# Shaping a minibinder against a Halomonas molybdate transport regulator

How can a small protein grip a surface where oily and charged groups lie side by side? This site on the molybdate transport system regulatory protein from Halomonas mixes aromatic rings with lysines and glutamates, across helices, strands and loops. A binder must cover the rings without stranding a charge or burying an unpaired backbone group.

The target sequence, possibly one domain of the protein: MTRTRHDRPTFQLRLVADRDVVLGPGKADLLAAIAREGSISAASRSLNMSYKKAWQLIETMNRHLPGEVIATSTGGSRRGGAHLTPLGEELLARYRTLQRRLDPEACDDARALLELITASGDD

The starting 71-residue minibinder: MKRVELFSAAVVNDKGQRDRVAGYAVFRGGRYEYLEVYLYPADSDRPELLFRIPASNNELVAAFLRDDYDD

Predicted structure:
Amino acid sequence: MTRTRHDRPTFQLRLVADRDVVLGPGKADLLAAIAREGSISAASRSLNMSYKKAWQLIETMNRHLPGEVIATSTGGSRRGGAHLTPLGEELLARYRTLQRRLDPEACDDARALLELITASGDD
Amino acid sequence: MKRVELFSAAVVNDKGQRDRVAGYAVFRGGRYEYLEVYLYPADSDRPELLFRIPASNNELVAAFLRDDYDD
Repeated sequence: MTRTRHDRPTFQLRLVADRDVVLGPGKADLLAAIAREGSISAASRSLNMSYKKAWQLIETMNRHLPGEVIATSTGGSRRGGAHLTPLGEELLARYRTLQRRLDPEACDDARALLELITASGDD
Repeated sequence: MKRVELFSAAVVNDKGQRDRVAGYAVFRGGRYEYLEVYLYPADSDRPELLFRIPASNNELVAAFLRDDYDD
């Protein structure tokens, strides 16, 4: 998850089930950070997110999916690195594709809606 | 000694098995003493301690437990 403050109008894409945000910007950022960093500890630090919160987000995703989004490398130890499962990779890839399609630079309706919202004349 | 579960999540290991990771606050005599994180392997009855943080390490505990991140 990034910071919650927004300086100007913006869109956020959220997939919701049973009152949970199954996937939103924060969870997508976490999956991407895990793929990049190779560990949940490093990923959470890179996002200024607590280790507890990172696992809670992973659990929320798992609860609404047909499997787990994270896999570990054991090497005989349970403390190996972490990476996305094929399910986690597909989830992130699909979410990012939708996010890009809703980008105001690529979507006339998204741009038009944001322009209806009053903001600084300089923007 | 009392353990209060703070978080839990499933992961998949290299063999495709479902393991579980869980974090706990550990109390002795009513006093919070440690944060402990355990792995519960699918192929073993023995949990594996991944790490332990003394409650006195305030900065590291805060980094592991802070709940102000907005999703």

All structures and outcomes here are model predictions, so experiments might show something different. Each round changes the parent sequence, meaning the best binder so far, and only an improvement replaces it. Residues belong to the binder unless marked as the target's.

## Round 1

For Val12Arg/Asp14Glu/Ala63Asp, the computed result is much weaker binding. In the parent, Val12 on the first strand pairs its backbone with target Ile70 and Thr72, loop residue Asp14 hydrogen-bonds to the target Thr74 backbone, and helical Ala63 makes a backbone bond with target Tyr51. The variant has no reliable pose, leaving the responsible change unidentified.

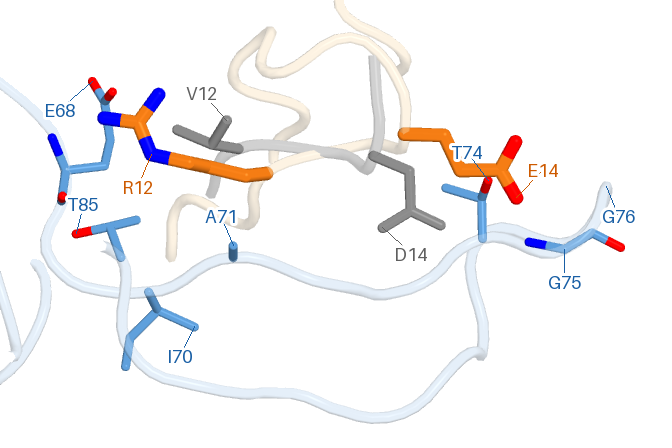
Val12Arg/Asp14Glu overlaid on the parent pose near target Glu68, Ile70 and Thr74, with old side chains gray, new ones orange and target residues blue. Throughout, dashed lines are the polar contacts of just the one model drawn; some don't hold up in repeat predictions, and the text doesn't count them.

## Round 2

Relative to the parent sequence, Leu65Trp/Tyr69Phe is likely to be very detrimental to binding. Helical Leu65 rests against target Lys52, and loop residue Tyr69 against target Met49. A bulky indole may crowd the helix, or the lost hydroxyl may matter, but the new placement is too uncertain to tell.

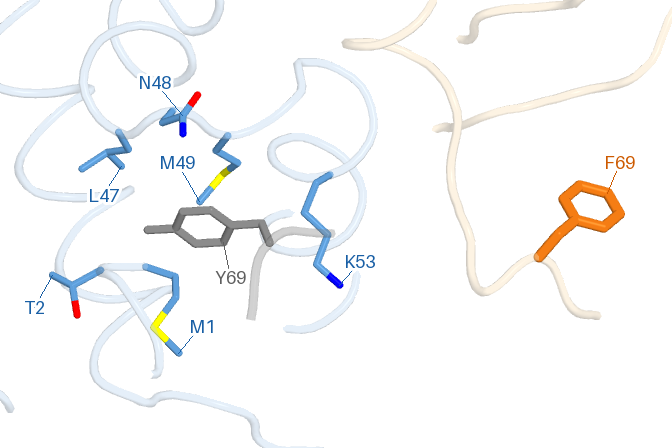
Tyr69Phe overlaid on the parent pose near target Asn48 and Met49.

## Round 3

If the binder carries Leu65Met/Asp71Glu, it is predicted to bind more strongly. Met65 packs on target Lys52 as leucine did. At the C-terminus, Glu71 keeps aspartate's salt bridge to target Lys27, adds one to target Lys53 and packs against target Val21 and Leu57, though a hydrogen bond to target Arg14 is lost. Its extra methylene plausibly helps it reach both lysines.

Elsewhere, Leu6 gains contact with target Lys52 and Gln56, and the Phe64 backbone bonds to target Ser50. Both changes enter the parent sequence.

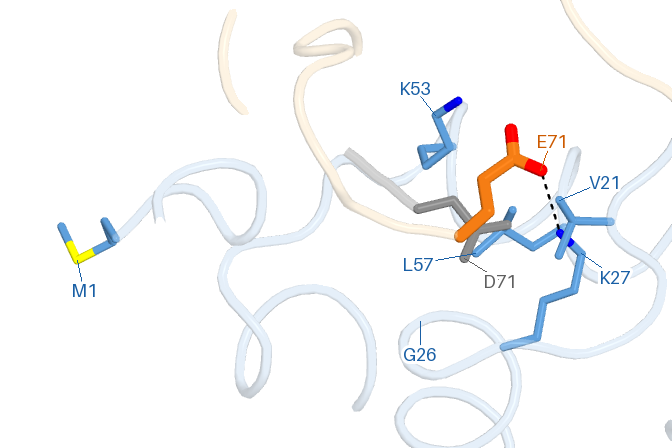
Asp71Glu with target Lys27, Lys53 and Leu57.

## Round 4

Introducing Val12Arg/Met65Leu is expected to raise binding. Arg12 preserves valine's backbone pairing and turns simple packing against target Glu68 into a salt bridge. The restored Leu65 only grazes target Ser50 and Lys52, while the Phe64 bond to target Ser50 and contacts from Asp67 and Asp70 disappear.

The new charge pair is the likelier source of the gain, although it is not tested alone. Both changes carry forward, and arginine by itself now seems an unlikely explanation for round 1.

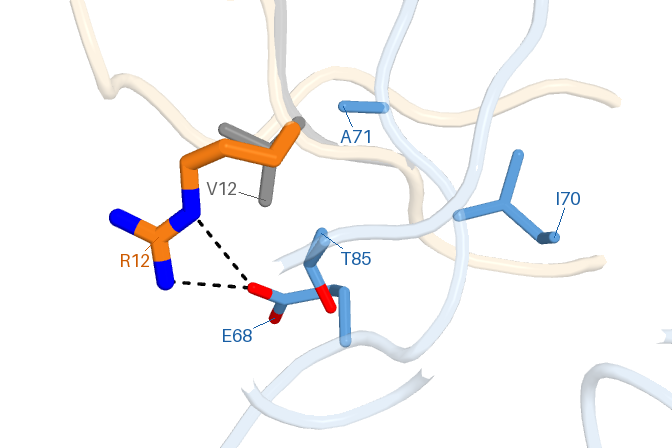
Val12Arg with target Glu68, Ile70 and Ala71.

## Round 5

Asp14Pro/Leu65Ala gives much weaker computed binding, without a dependable pose. Asp14 hydrogen-bonds to the target Thr74 backbone, which proline's ring cannot do, and proline also restricts the loop. Leu65 has little target contact to lose, though shrinking it could affect the binder's own packing.

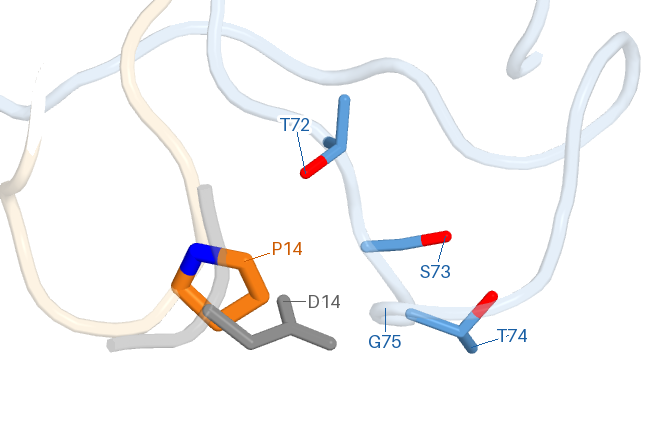
Asp14Pro overlaid on the parent pose near target Ser73 and Thr74.

## Round 6

Phe64Tyr/Tyr69Thr/Glu71Ser is likely to harm binding severely. Helical Phe64 packs on target Tyr51 and Lys52, whereas Tyr69 now just brushes target Arg3. No clear pose emerges, but short, neutral serine cannot replace the Glu71 salt bridges, and a hydroxyl on ring 64 might lack a partner.

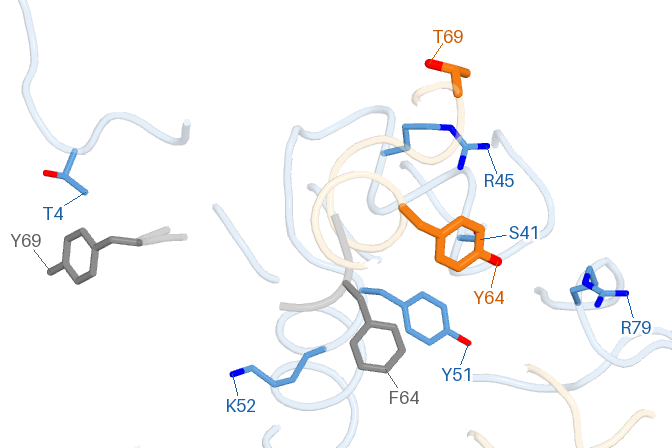
Phe64Tyr/Tyr69Thr overlaid on the parent pose near target Thr4, Tyr51 and Lys52.

## Round 7

With Phe7Thr/Leu49Ile, the binder is predicted to bind far less strongly. Phe7, on the first strand, packs against target Tyr51, Lys52 and Trp55, while Leu49 on the fourth has no lasting target contact. The variant's placement is uncertain, but small, polar threonine probably cannot cover that aromatic patch.

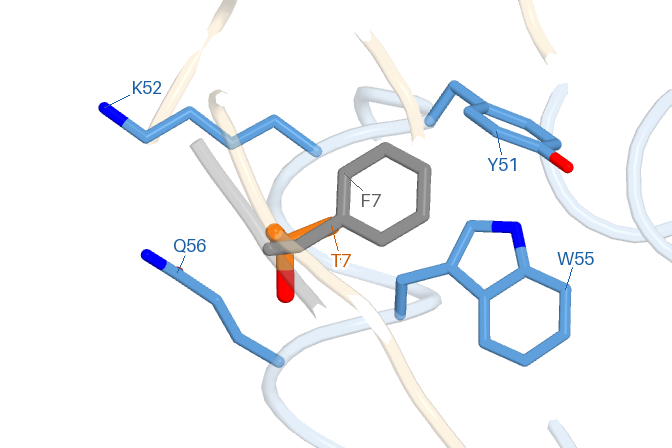
Phe7Thr with target Tyr51, Lys52 and Trp55.

## Round 8

Introducing Arg12Gly/Ala63Val/Leu65Phe is expected to lower binding sharply, and no convincing complex forms in the model. Glycine removes the salt bridge to target Glu68 and may loosen the paired strand. Valine, a poor helix former, sits where the backbone bonds to target Tyr51, and phenylalanine adds bulk at the marginal position 65. Any of these could contribute.

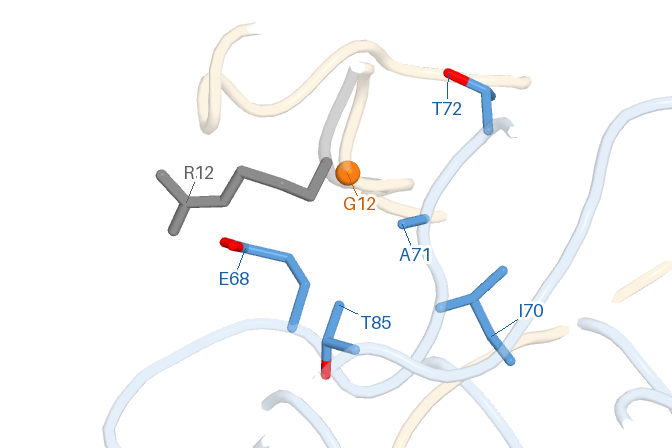
Arg12Gly overlaid on the parent pose near target Glu68, Ile70 and Thr72.

## Round 9

The computed effect of Val37Ile/Glu48Val/Phe64Met is much weaker binding. Strand residue Val37 skims target Tyr51, and Glu48 holds no persistent contact. Flexible methionine may replace the flat Phe64 ring poorly against target Tyr51 and Lys52, though an unresolved pose leaves this a guess.

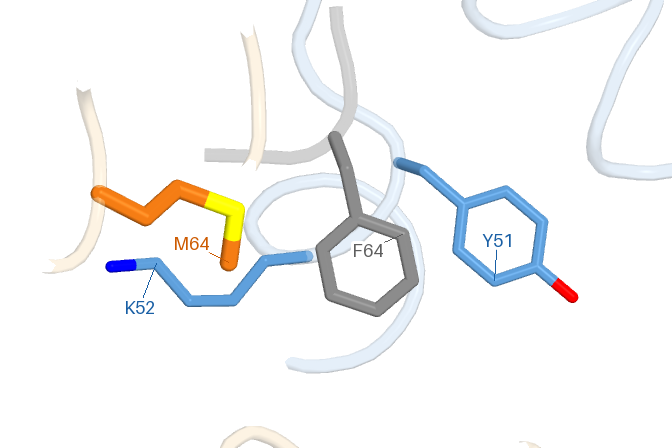
Phe64Met overlaid on the parent pose near target Tyr51 and Lys52.

## Round 10

Arg12Met/Phe64Ser is likely to be highly unfavorable for binding. Methionine keeps much of arginine's length but has no charge for target Glu68, and serine strips away the ring that meets target Tyr51. Either loss could explain why the model cannot settle on a pose.

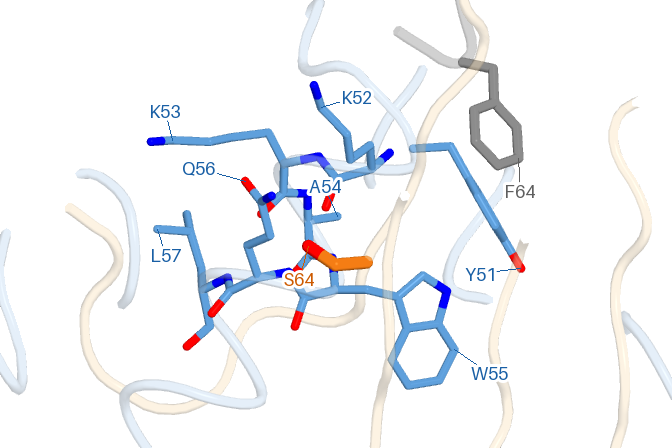
Phe64Ser overlaid on the parent pose near target Tyr51, Lys52 and Trp55.

## Round 11

If Arg12Tyr/Glu71Lys is introduced, the binder is predicted to hold the target far less tightly. Tyrosine forfeits the salt bridge to target Glu68, while lysine puts positive charge where glutamate paired with target Lys27 and Lys53. Repulsion is plausible, though there is no trustworthy structure to confirm it.

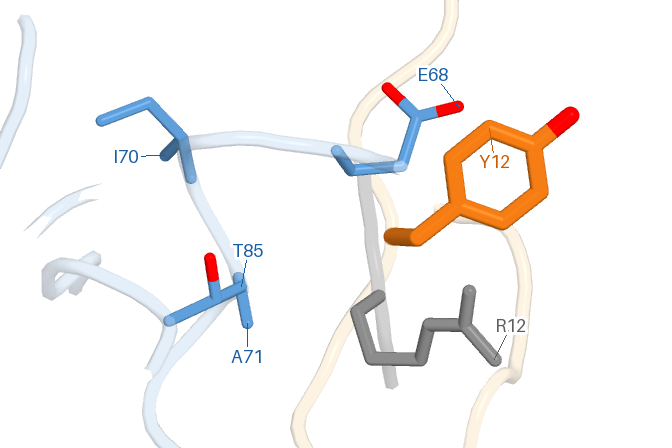
Arg12Tyr with target Glu68, Ile70 and Ala71.

## Round 12

Introducing Val11Glu/Ala63Leu is expected to reduce binding greatly. Val11, on the first strand, nestles against target Trp55, Ile70 and Thr72, where a carboxylate would probably shed water without finding a countercharge. Leucine also enlarges position 63 near target Tyr51, and the uncertain pose cannot separate these effects.

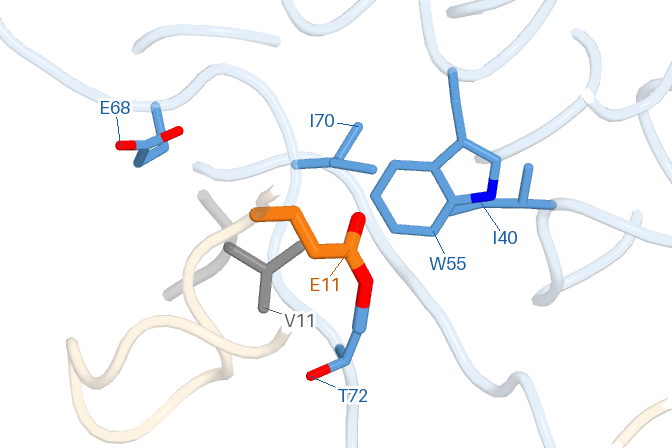
Val11Glu with target Trp55, Ile70 and Thr72.

## Round 13

For Leu6Trp/Arg66Phe, computed binding is far weaker, with no well-defined placement. Strand residue Leu6 packs on target Lys52 and bonds through its backbone to target Gln56, an arrangement tryptophan may crowd. Loop residue Arg66 hydrogen-bonds to target Asn48 and, through its backbone, Ser50; phenylalanine offers no polar side chain here.

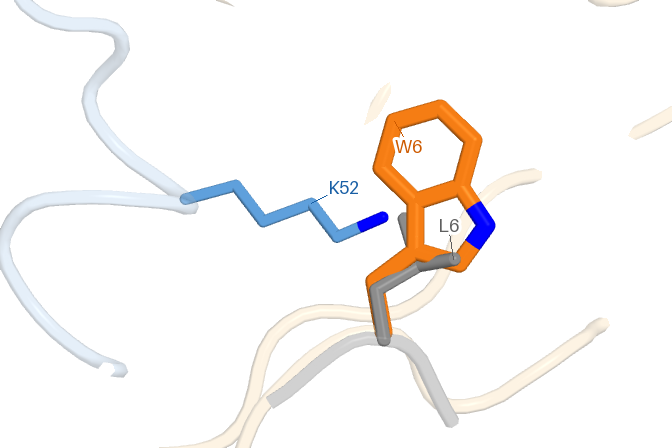
Leu6Trp with target Lys52.

## Round 14

Leu50Ile/Ala63Arg is likely to be strongly detrimental to binding. Leu50, on the fourth strand, only lightly meets target Arg78 and Arg79, and Ala63 contributes a backbone bond. These contacts explain little, and the variant has no credible pose, but Arg63 might be repelled by nearby target Arg45.

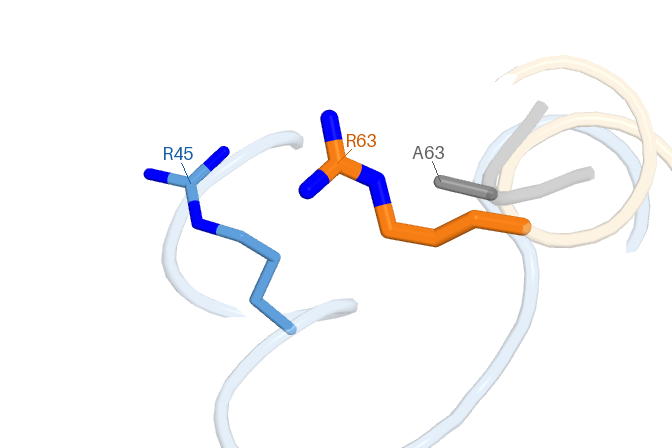
Ala63Arg with target Arg45.

## Round 15

If the binder receives Asp14Glu/Leu60Glu/Asp68Gly, it is predicted to bind more strongly. Glu14 keeps the hydrogen bond to the target Thr74 backbone and shifts its packing to target Ser73. Helical position 60 has no steady contact before or after, and loop position 68 remains peripheral, near target Asn48 and Met49.

The new contacts lie elsewhere: Arg20 forms a salt bridge with target Glu59, the Ala10 backbone bonds to that same glutamate, and Leu39 packs on target Gly76. The benefit may therefore be indirect and cannot be assigned to one change. All three join the parent sequence.

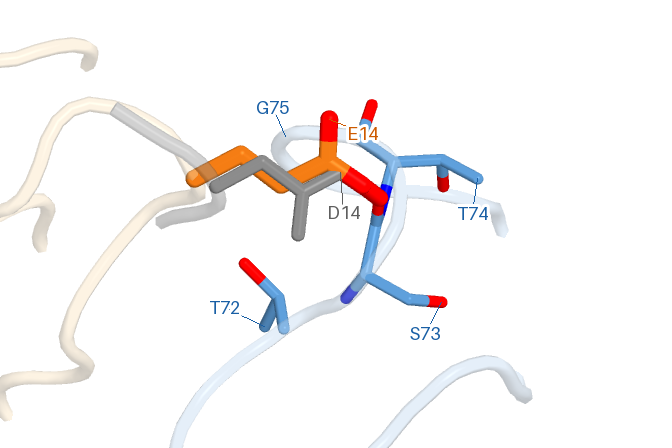
Asp14Glu with target Ser73 and Thr74.

## Round 16

Introducing Arg12Leu/Arg18Met is expected to lower binding substantially, leaving the pose undetermined. Arg12 forms a salt bridge with target Glu68, and Arg18 on the second strand packs against it. Making both hydrophobic probably deprives that glutamate of its positive surroundings.

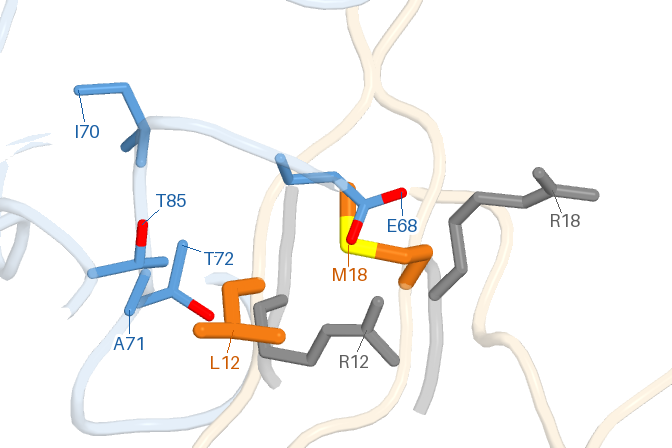
Arg12Leu/Arg18Met overlaid on the parent pose near target Glu68, Ile70 and Thr72.

## Round 17

Computed binding for Ala63Glu/Gly68Asp is essentially unaltered, so the parent sequence stays. Glu63 retains the backbone bond to target Tyr51 and adds a salt bridge to target Arg45, while Asp68 touches target Met1. The bridge may barely repay the cost of shedding water, or the two changes may cancel. Position 63 can evidently accept a longer, acidic residue in this setting.

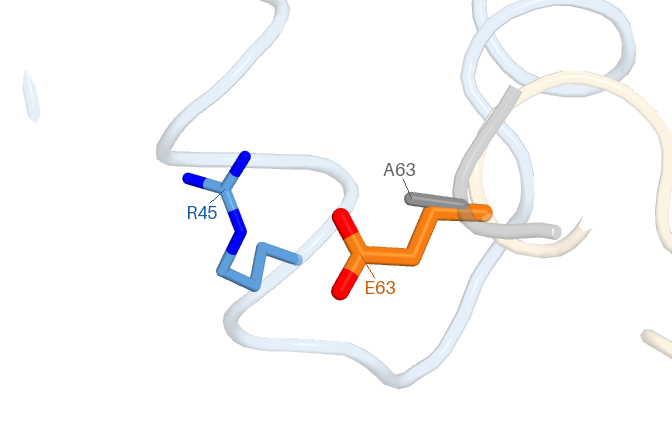
Ala63Glu with target Arg45.

## Round 18

Ala10Leu/Asp70Leu is likely to impair binding greatly. Leu70, in the tail, loses aspartate's hydrogen bonds to target Thr2 and Thr4. On the first strand, Leu10 keeps its backbone bond to target Asn62 but loses the one to target Glu59.

The binder shifts, also breaking the contacts of Glu14, Arg20 and Leu39 with target Thr74, Glu59 and Gly76, respectively. Extra bulk on the strand or a released tail could be the cause.

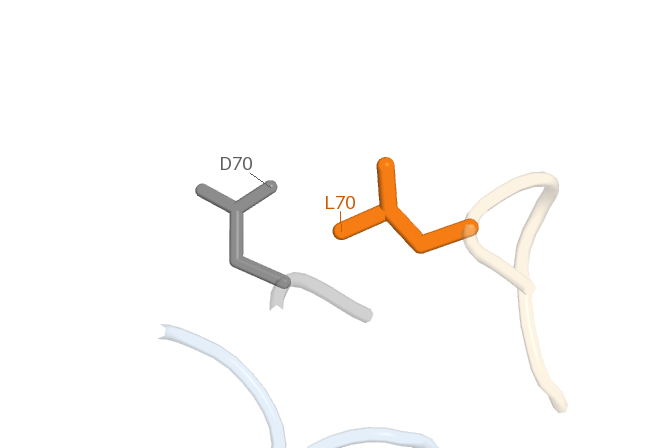
Asp70Leu with the parent binder overlaid on the variant's pose and no target residue close enough to draw.

## The resulting binder

The best design comes from round 15 and differs from the start by Val12Arg/Asp14Glu/Leu60Glu/Asp68Gly/Asp71Glu. Its predicted binding is far stronger, and its interface is modelled with confidence.

Its sequence: MKRVELFSAAVRNEKGQRDRVAGYAVFRGGRYEYLEVYLYPADSDRPELLFRIPASNNEEVAAFLRDGYDE

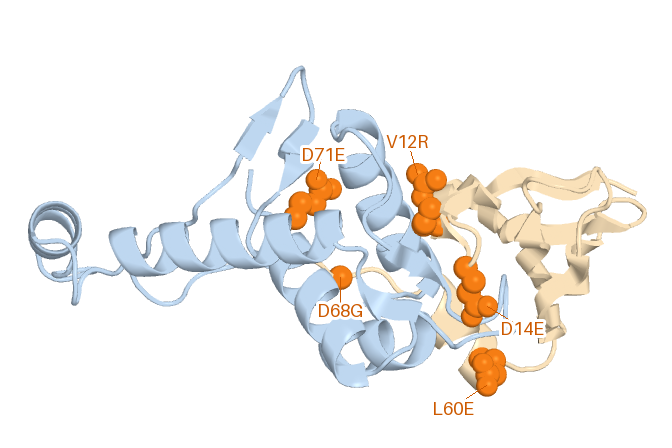
The final complex, with the target pale blue, the binder pale orange and side chains that differ from the start as orange spheres.

## What this target wants

The predictions favor a hydrophobic center: Phe7 and Phe64 against target Tyr51 and Lys52, and compact Ala9, Val11 and Val21 against target Trp55. Backbone hydrogen bonds hold this center in register, from position 12 to target Ile70 and Thr72, and from positions 63 and 64 to target Tyr51 and Lys52.

Around it, they favor complementary charges: Arg12 and Arg18 beside target Glu68, Arg20 facing target Glu59, and Glu71 reaching target Lys27 and Lys53. Glu14 and Asp70 supply hydrogen bonds to the target's loops.

They argue against replacing the central phenylalanines, charging position 11, removing or reversing the paired charges, putting glycine at 12 or proline at 14, and adding bulk at 6 or 10. Because every round combines changes, each of these preferences remains an inference.